# Changing a nanobody against an FCP1 homology domain protein

The binder covers a mostly helical surface, with charged side chains beside exposed leucines, on an FCP1 homology domain-containing protein from a marine sediment metagenome. All structures and binding effects here are computed, not measured.

Target: MKPWIGVDLDGTLAEFHPVDDLNSLSFNPTGIGEPIQLMVDKVKCLLDRGDEVKIFTARVSEEWPERCGASKQDIREAIDNWLLKTFGRLLPVTCTKDSYCIELWDDIARSVVRNTGRIRG

Starting nanobody: QVQLQESGGGLVQAGGSLRLSCTASGRTSGILVMGWFRQAPGKEREFVATVKWKSGITDYADSVKGRFTISRDNAKNTVYLQMNSLKPEDTAVYYCAALVRNPTNPYGSDVYWGQGTQVTVSS

In silico complex, binder last:
């Protein structure tokens, strides 16, 4: 198993605009926002160096299909189609951190200083 | 295992039209999306257009909207790209792509590519 870098989808690679009402006419349960090109380019640099990158997203969590009203298959198809259009290839997708995850890129993450109890910056 | 064969490329003057075809063979029952990408010399391969196989919903790169039309014939396992109002900037090798459900993991997909067909638009 190779060490991997996890990169979040919504809010990190793709524009994310929360929906207040899941029953609204504008709601698209599998919709993914436009690529954030600056972040896409950074991930392309990781891939060019030979790093293992996985899309780390709650969209593939066990509860999401029921919450959004779409099947696991439709959710995964939408992610894969978005990756193909944006990167010209597929990337592994997970919602589970394992012992080979060495780095996370995520808009909701807080960096901490190892062994100190301090939050970085 | 899916094989894709493109056809319809060629040389055309600016303002002209071409129609590309791509036929899928092999294990085609799992096709989810088909589409077209292109690669000009020295550039990365870029998205052009896709069509969702079951629903027929289409998507286009901004650079081709209004000029290119993707369509499909499910019975023939064929996707088409009608390219109108061609510009020299459209010169590239055009690749057919298929997103296919993985036969052993229904929550995963595989991508298949054709060999490519050259489109050259002269000024």
């Amino acid at each position: 198993m190779k060490p991997w870098i996890g990169v979040d989808l919504d809010g990190t690679l793709a524009e994310f605009h929360p929906v207040d009402d899941l029953n609204s006419l504008s709601f698209n349960p599998t919709g993914i926002g436009e690529p954030i090109q600056l972040m896409v380019d950074k991930v392309k640099c990781l891939l060019d160096r030979g790093d293992e990158v996985k899309i780390f997203t709650a969209r593939v969590s066990e509860e999401w299909p029921e919450r959004c009203g779409a099947s696991k298959q439709d959710i995964r198809e939408a992610i894969d189609n978005w990756l193909l259009k944006t990167f010209g290839r597929l990337l592994p997708v997970t919602c589970t951190k394992d012992s080979y995850c060495i780095e996370l890129w995520d808009d909701i993450a807080r960096s901490v200083v190892r062994n100190t109890g301090r939050i970085r910056g | 295992q899916v094989q894709l064969q493109e056809s319809g490329g060629g040389l055309v003057q600016a303002g002209g039209s071409l129609r590309l075809s791509c036929t899928a063979s092999g294990r085609t029952s799992g096709i989810l999306v088909m589409g077209w990408f292109r690669q000009a010399p020295g550039k990365e391969r870029e998205f052009v257009a896709t069509v969702k196989w079951k629903s027929g919903i289409t998507d286009y790169a901004d650079s081709v909207k209004g000029r290119f039309t993707i369509s499909r014939d499910n019975a023939k396992n064929t996707v088409y790209l009608q390219m109108n109002s061609l510009k020299p900037e459209d010169t590239a090798v055009y690749y057919c792509a298929a997103l296919v459900r993985n036969p052993t993991n229904p929550y995963g997909s595989d991508v298949y590519w054709g060999q490519g067909t050259q489109v050259t638009v002269s000024s």

Numbering is sequential along each chain, not by an antibody scheme. Every change is to the binder, and each mutant is compared with the parent sequence, the best design so far.

## Mutant 1

Would Y to F at position 107 and S to A at position 109 hurt binding?

Prediction: Yes, badly. No reliable complex emerges. In the parent's CDR3, Y107 rests against target K72 and Q73, while S109 hydrogen-bonds to target D80. Both changes remove a hydroxyl, and losing the one bonded to D80 is plausibly costlier.

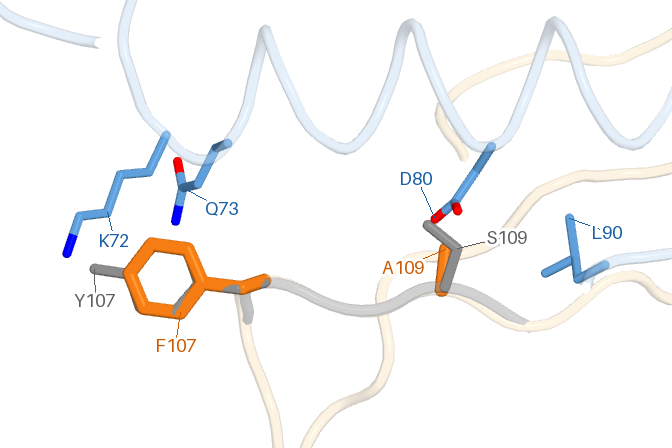
Changes Y107F and S109A on the parent's pose near K72, Q73 and D80, with old side chains gray, new ones orange and target residues blue. The close-ups each come from a single predicted structure, whose polar contacts are dashed; the text goes by what most predictions agree on, which may be fewer bonds.

## Mutant 2

Is there any benefit from L to P at position 32 and Y to L at position 107?

Prediction: None, they are a liability. CDR1 position 32 still touches target E77. L107 keeps target K72 and a backbone hydrogen bond to R76, but loses Q73. The missing ring or proline's rigidity could be responsible.

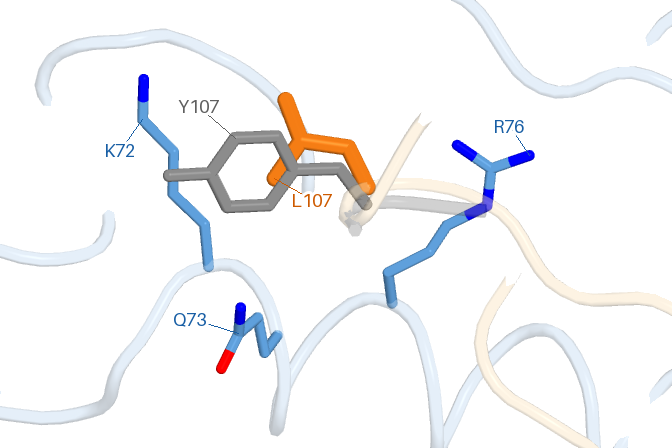
Change Y107L near target K72, Q73 and R76.

## Mutant 3

Would adopting L to T at position 99 and S to W at position 109 improve binding?

Prediction: No, it is a major setback. The model cannot place the binder confidently. CDR3's L99 lies against target D80, N81 and L90. Threonine probably underfills that space, while tryptophan puts a bulky ring where serine bonds to D80.

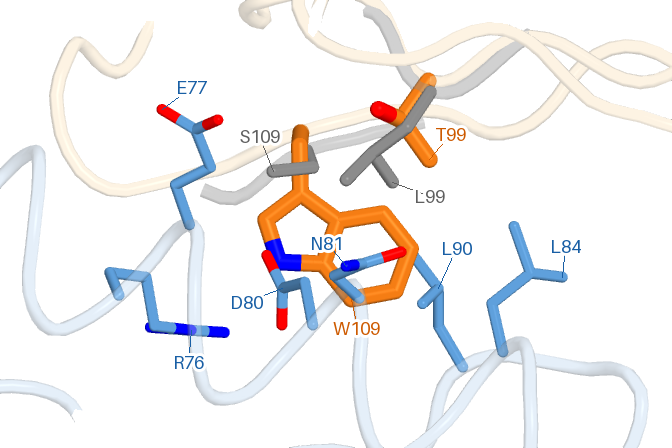
Changes L99T and S109W on the parent's pose near target D80, N81 and L90.

## Mutant 4

With L to I at position 32 and Y to F at position 107, would binding strengthen?

Prediction: Yes, it would. I32 still touches target E77, and F107 keeps K72 and R76 but loses Q73. The binder's unchanged R101, in CDR3, now meets Q73 and forms a salt bridge with E77, which may explain the gain. Since F107 is tolerated, alanine becomes the likelier problem in mutant 1. Both changes enter the parent sequence.

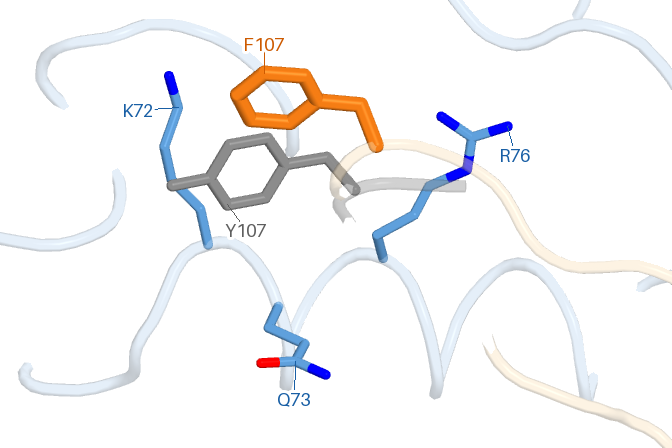
Change Y107F near target K72, Q73 and R76.

## Mutant 5

Would R to S at position 101 and S to G at position 109 hurt?

Prediction: Yes, severely. No dependable pose remains. The changes remove the charge paired with target E77 and the hydroxyl bonded to D80, presumably leaving both acids without partners.

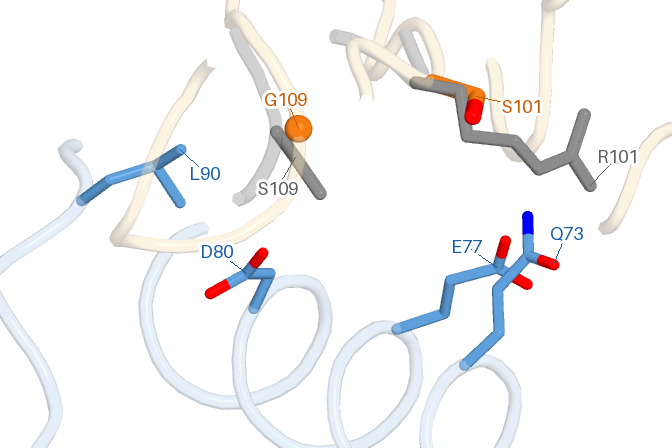
Changes R101S and S109G on the parent's pose near target Q73, E77 and D80.

## Mutant 6

Does binding benefit from V to N at position 33 and F to D at position 107?

Prediction: No, it suffers greatly. The binder's placement becomes uncertain. CDR1's V33 only grazes target N81, whereas F107 lies against K72. Trading that ring for a small acid may be the larger loss.

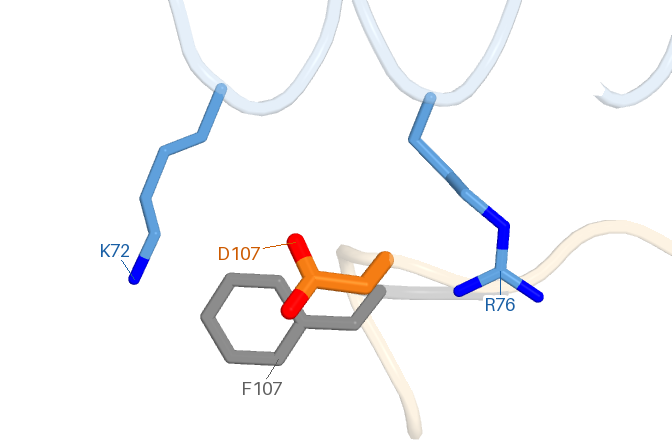
Change F107D on the parent's pose near target K72 and R76.

## Mutant 7

Would L to F at position 99 and D to I at position 110 improve on the parent?

Prediction: No, they are a large step back. No convincing complex forms. CDR3's D110 merely brushes target L90, so suspicion falls on phenylalanine crowding leucine's place beside D80, N81 and L90.

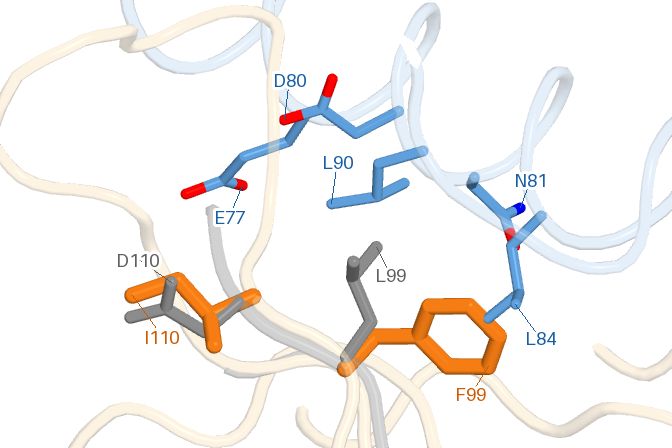
Changes L99F and D110I on the parent's pose near target D80, N81 and L90.

## Mutant 8

If the binder carried L to Y at position 99 and G to E at position 108, would it bind more tightly?

Prediction: No, far more weakly. The pose is unreliable. Another ring replaces L99, and glutamate adds bulk and negative charge where CDR3's G108 skims target R76 and the acidic D80. Either could disrupt the fit.

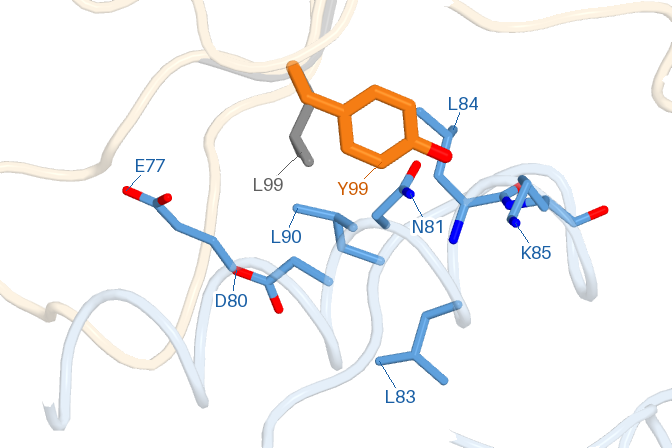
Change L99Y on the parent's pose near target D80, N81 and L90.

## Mutant 9

Would R to K at position 101 and D to V at position 110 harm binding?

Prediction: No, there is likely no real effect. K101 keeps target Q73 but loses the E77 salt bridge, and V110 still only brushes L90. The bridge seems dispensable here, perhaps because lysine retains the charge. The parent stays.

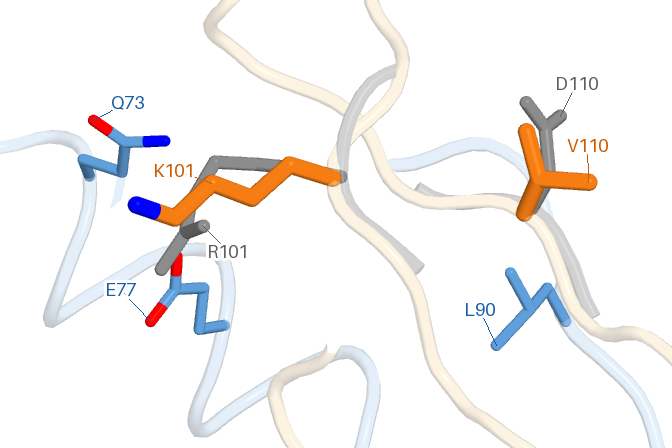
Changes R101K and D110V near target Q73, E77 and L90.

## Mutant 10

Is anything gained from T to N at position 50 and R to Y at position 101?

Prediction: No, they are a serious liability. CDR2 position 50 trades a faint contact with target K85 for a hydrogen bond to N81. Y101 keeps Q73 but loses the E77 salt bridge, and binder F107 moves from target K72 to P92. The lost charge and that shift may outweigh the new bond.

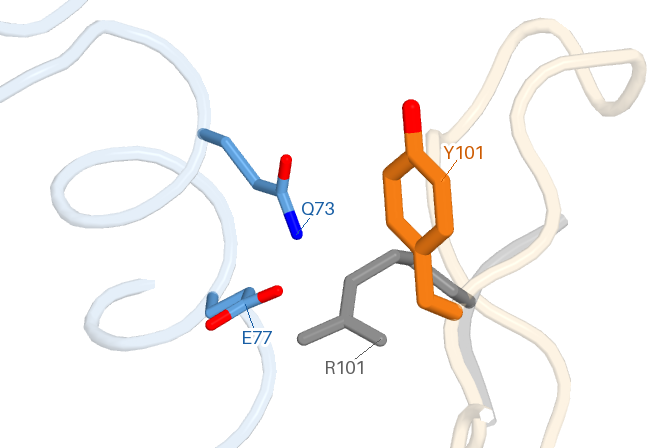
Change R101Y near target Q73 and E77.

## Mutant 11

Would switching L to N at position 99 and V to I at position 111 be an improvement?

Prediction: No, a steep decline. The model finds no trustworthy pose. Both CDR3 residues normally touch target L90, and V111 also meets L84. Polar asparagine probably suits this greasy patch poorly, though isoleucine could also crowd it.

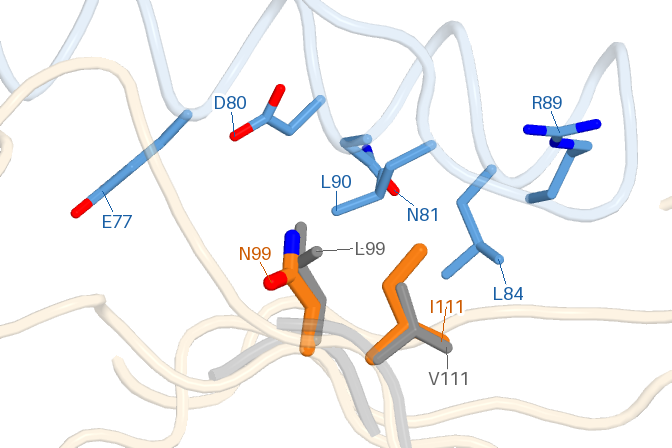
Changes L99N and V111I on the parent's pose near target N81, L84 and L90.

## Mutant 12

Given T to F at position 50 and L to Y at position 99, would binding get stronger?

Prediction: No, it would weaken sharply. The complex is again uncertain. Rings replace T50, which grazes target K85, and L99, beside D80, N81 and L90. Y99 also appears in mutant 8, suggesting that it fits poorly.

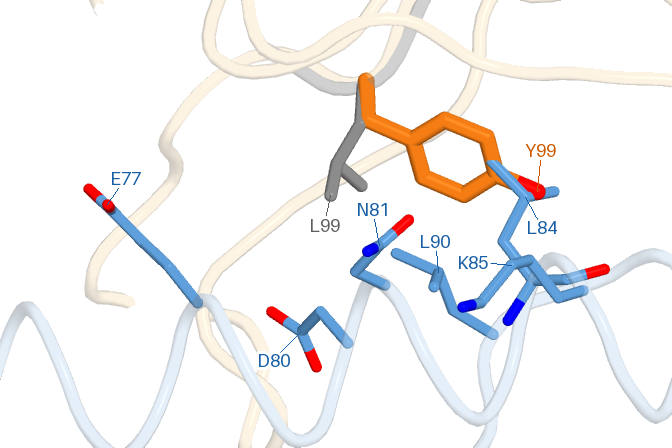
Change L99Y on the parent's pose near target D80, N81 and L90.

## Mutant 13

Would V to T at position 33 and K to L at position 52 hurt?

Prediction: No, they should actually help. Threonine is about valine's size, but its hydroxyl hydrogen-bonds to target N81, a plausible source of the gain. CDR2 position 52 only skims N81 before and after. Binder T50 settles against target K85, while R101 leaves Q73. Both changes join the parent sequence.

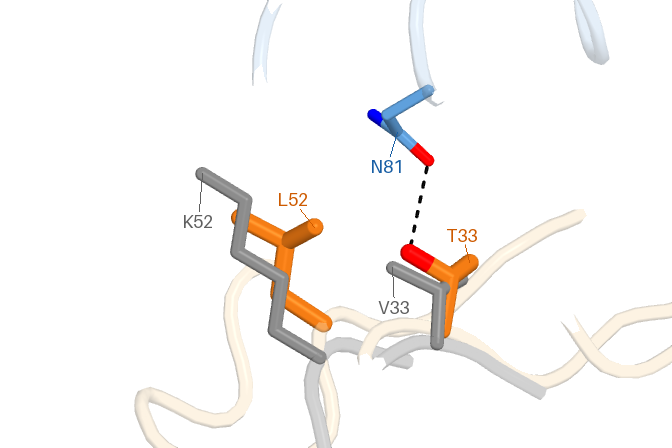
Changes V33T and K52L near target N81.

## Mutant 14

Is there a benefit from I to V at position 32 and S to Y at position 109?

Prediction: None, and the cost is large. No credible pose results. Valine shortens the side chain touching target E77, and tyrosine's hydroxyl probably reaches too far to replace serine's at D80.

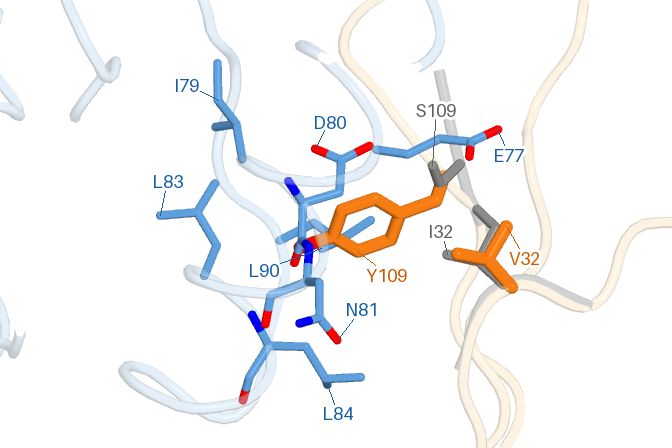
Changes I32V and S109Y on the parent's pose near target E77 and D80.

## Mutant 15

Would I to L at position 32 and S to R at position 109 improve the design?

Prediction: No, they set it far back. The binder has no settled position. L32 meets target E77 in the starting design, making arginine the likelier cause. Its charge complements D80, but it may be too long for serine's space.

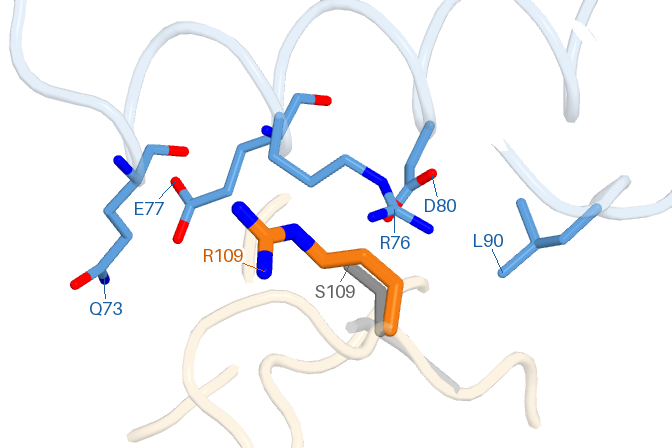
Change S109R on the parent's pose near target R76, E77 and D80.

## Mutant 16

With T to V at position 33 and R to V at position 101, would binding tighten?

Prediction: No, it would weaken instead. V33 touches target N81 without a hydrogen bond, and V101 scarcely reaches Q73 and E77, losing the salt bridge. Either polar loss could contribute.

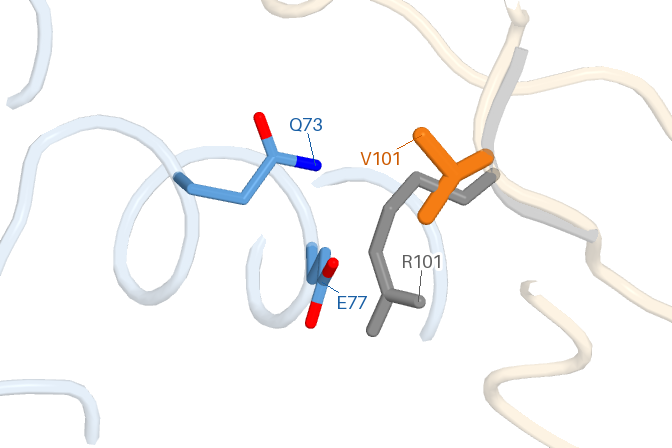
Change R101V near target Q73 and E77.

## Mutant 17

Would I to L at position 32 and T to L at position 33 damage binding?

Prediction: Yes, greatly. The leucines still touch target E77 and N81, respectively, but the N81 hydrogen bond disappears. That loss alone seems insufficient, since mutant 16 shares it and suffers less. Added bulk may contribute.

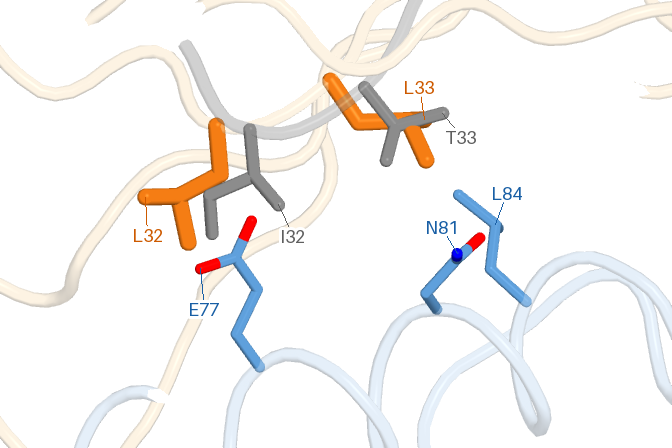
Changes I32L and T33L near target E77 and N81.

## What this target wants

The best design is mutant 13, predicted to bind far better than the start, with a confidently modelled interface. It carries I32, T33, L52 and F107.

Final nanobody: QVQLQESGGGLVQAGGSLRLSCTASGRTSGIITMGWFRQAPGKEREFVATVLWKSGITDYADSVKGRFTISRDNAKNTVYLQMNSLKPEDTAVYYCAALVRNPTNPFGSDVYWGQGTQVTVSS

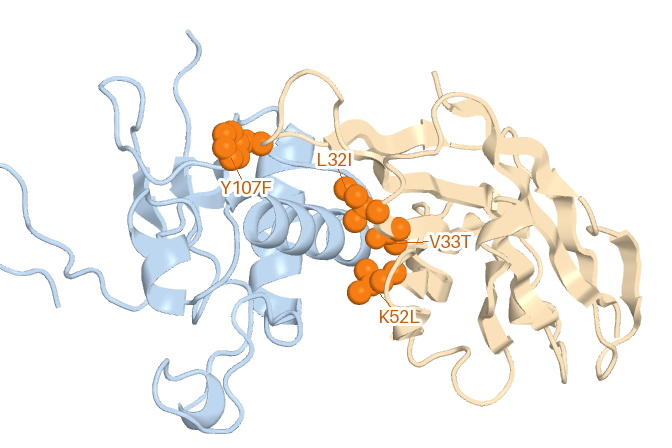
The final complex, with the target pale blue, the binder pale orange and side chains differing from the start as orange spheres.

Because changes come in pairs, individual preferences are inferences. The predictions most consistently favor keeping binder S109, a small hydrogen-bond donor for target D80, and L99, a medium aliphatic side chain against D80, N81 and L90. Every mutant replacing either fares far worse.

They also favor threonine's small hydroxyl-bearing side chain at binder position 33 for target N81, isoleucine at 32 and a positive charge at 101 near E77, and phenylalanine at 107 against K72. Binder F37, F47, V111 and W113 supply hydrophobic cover over target L84, K85 and L90, while D59 pairs with K85. Apart from V111, these go untested.

The predictions argue against rings or polar groups at binder position 99, any tested substitute for serine at 109, an acid at 107 and a neutral residue at 101.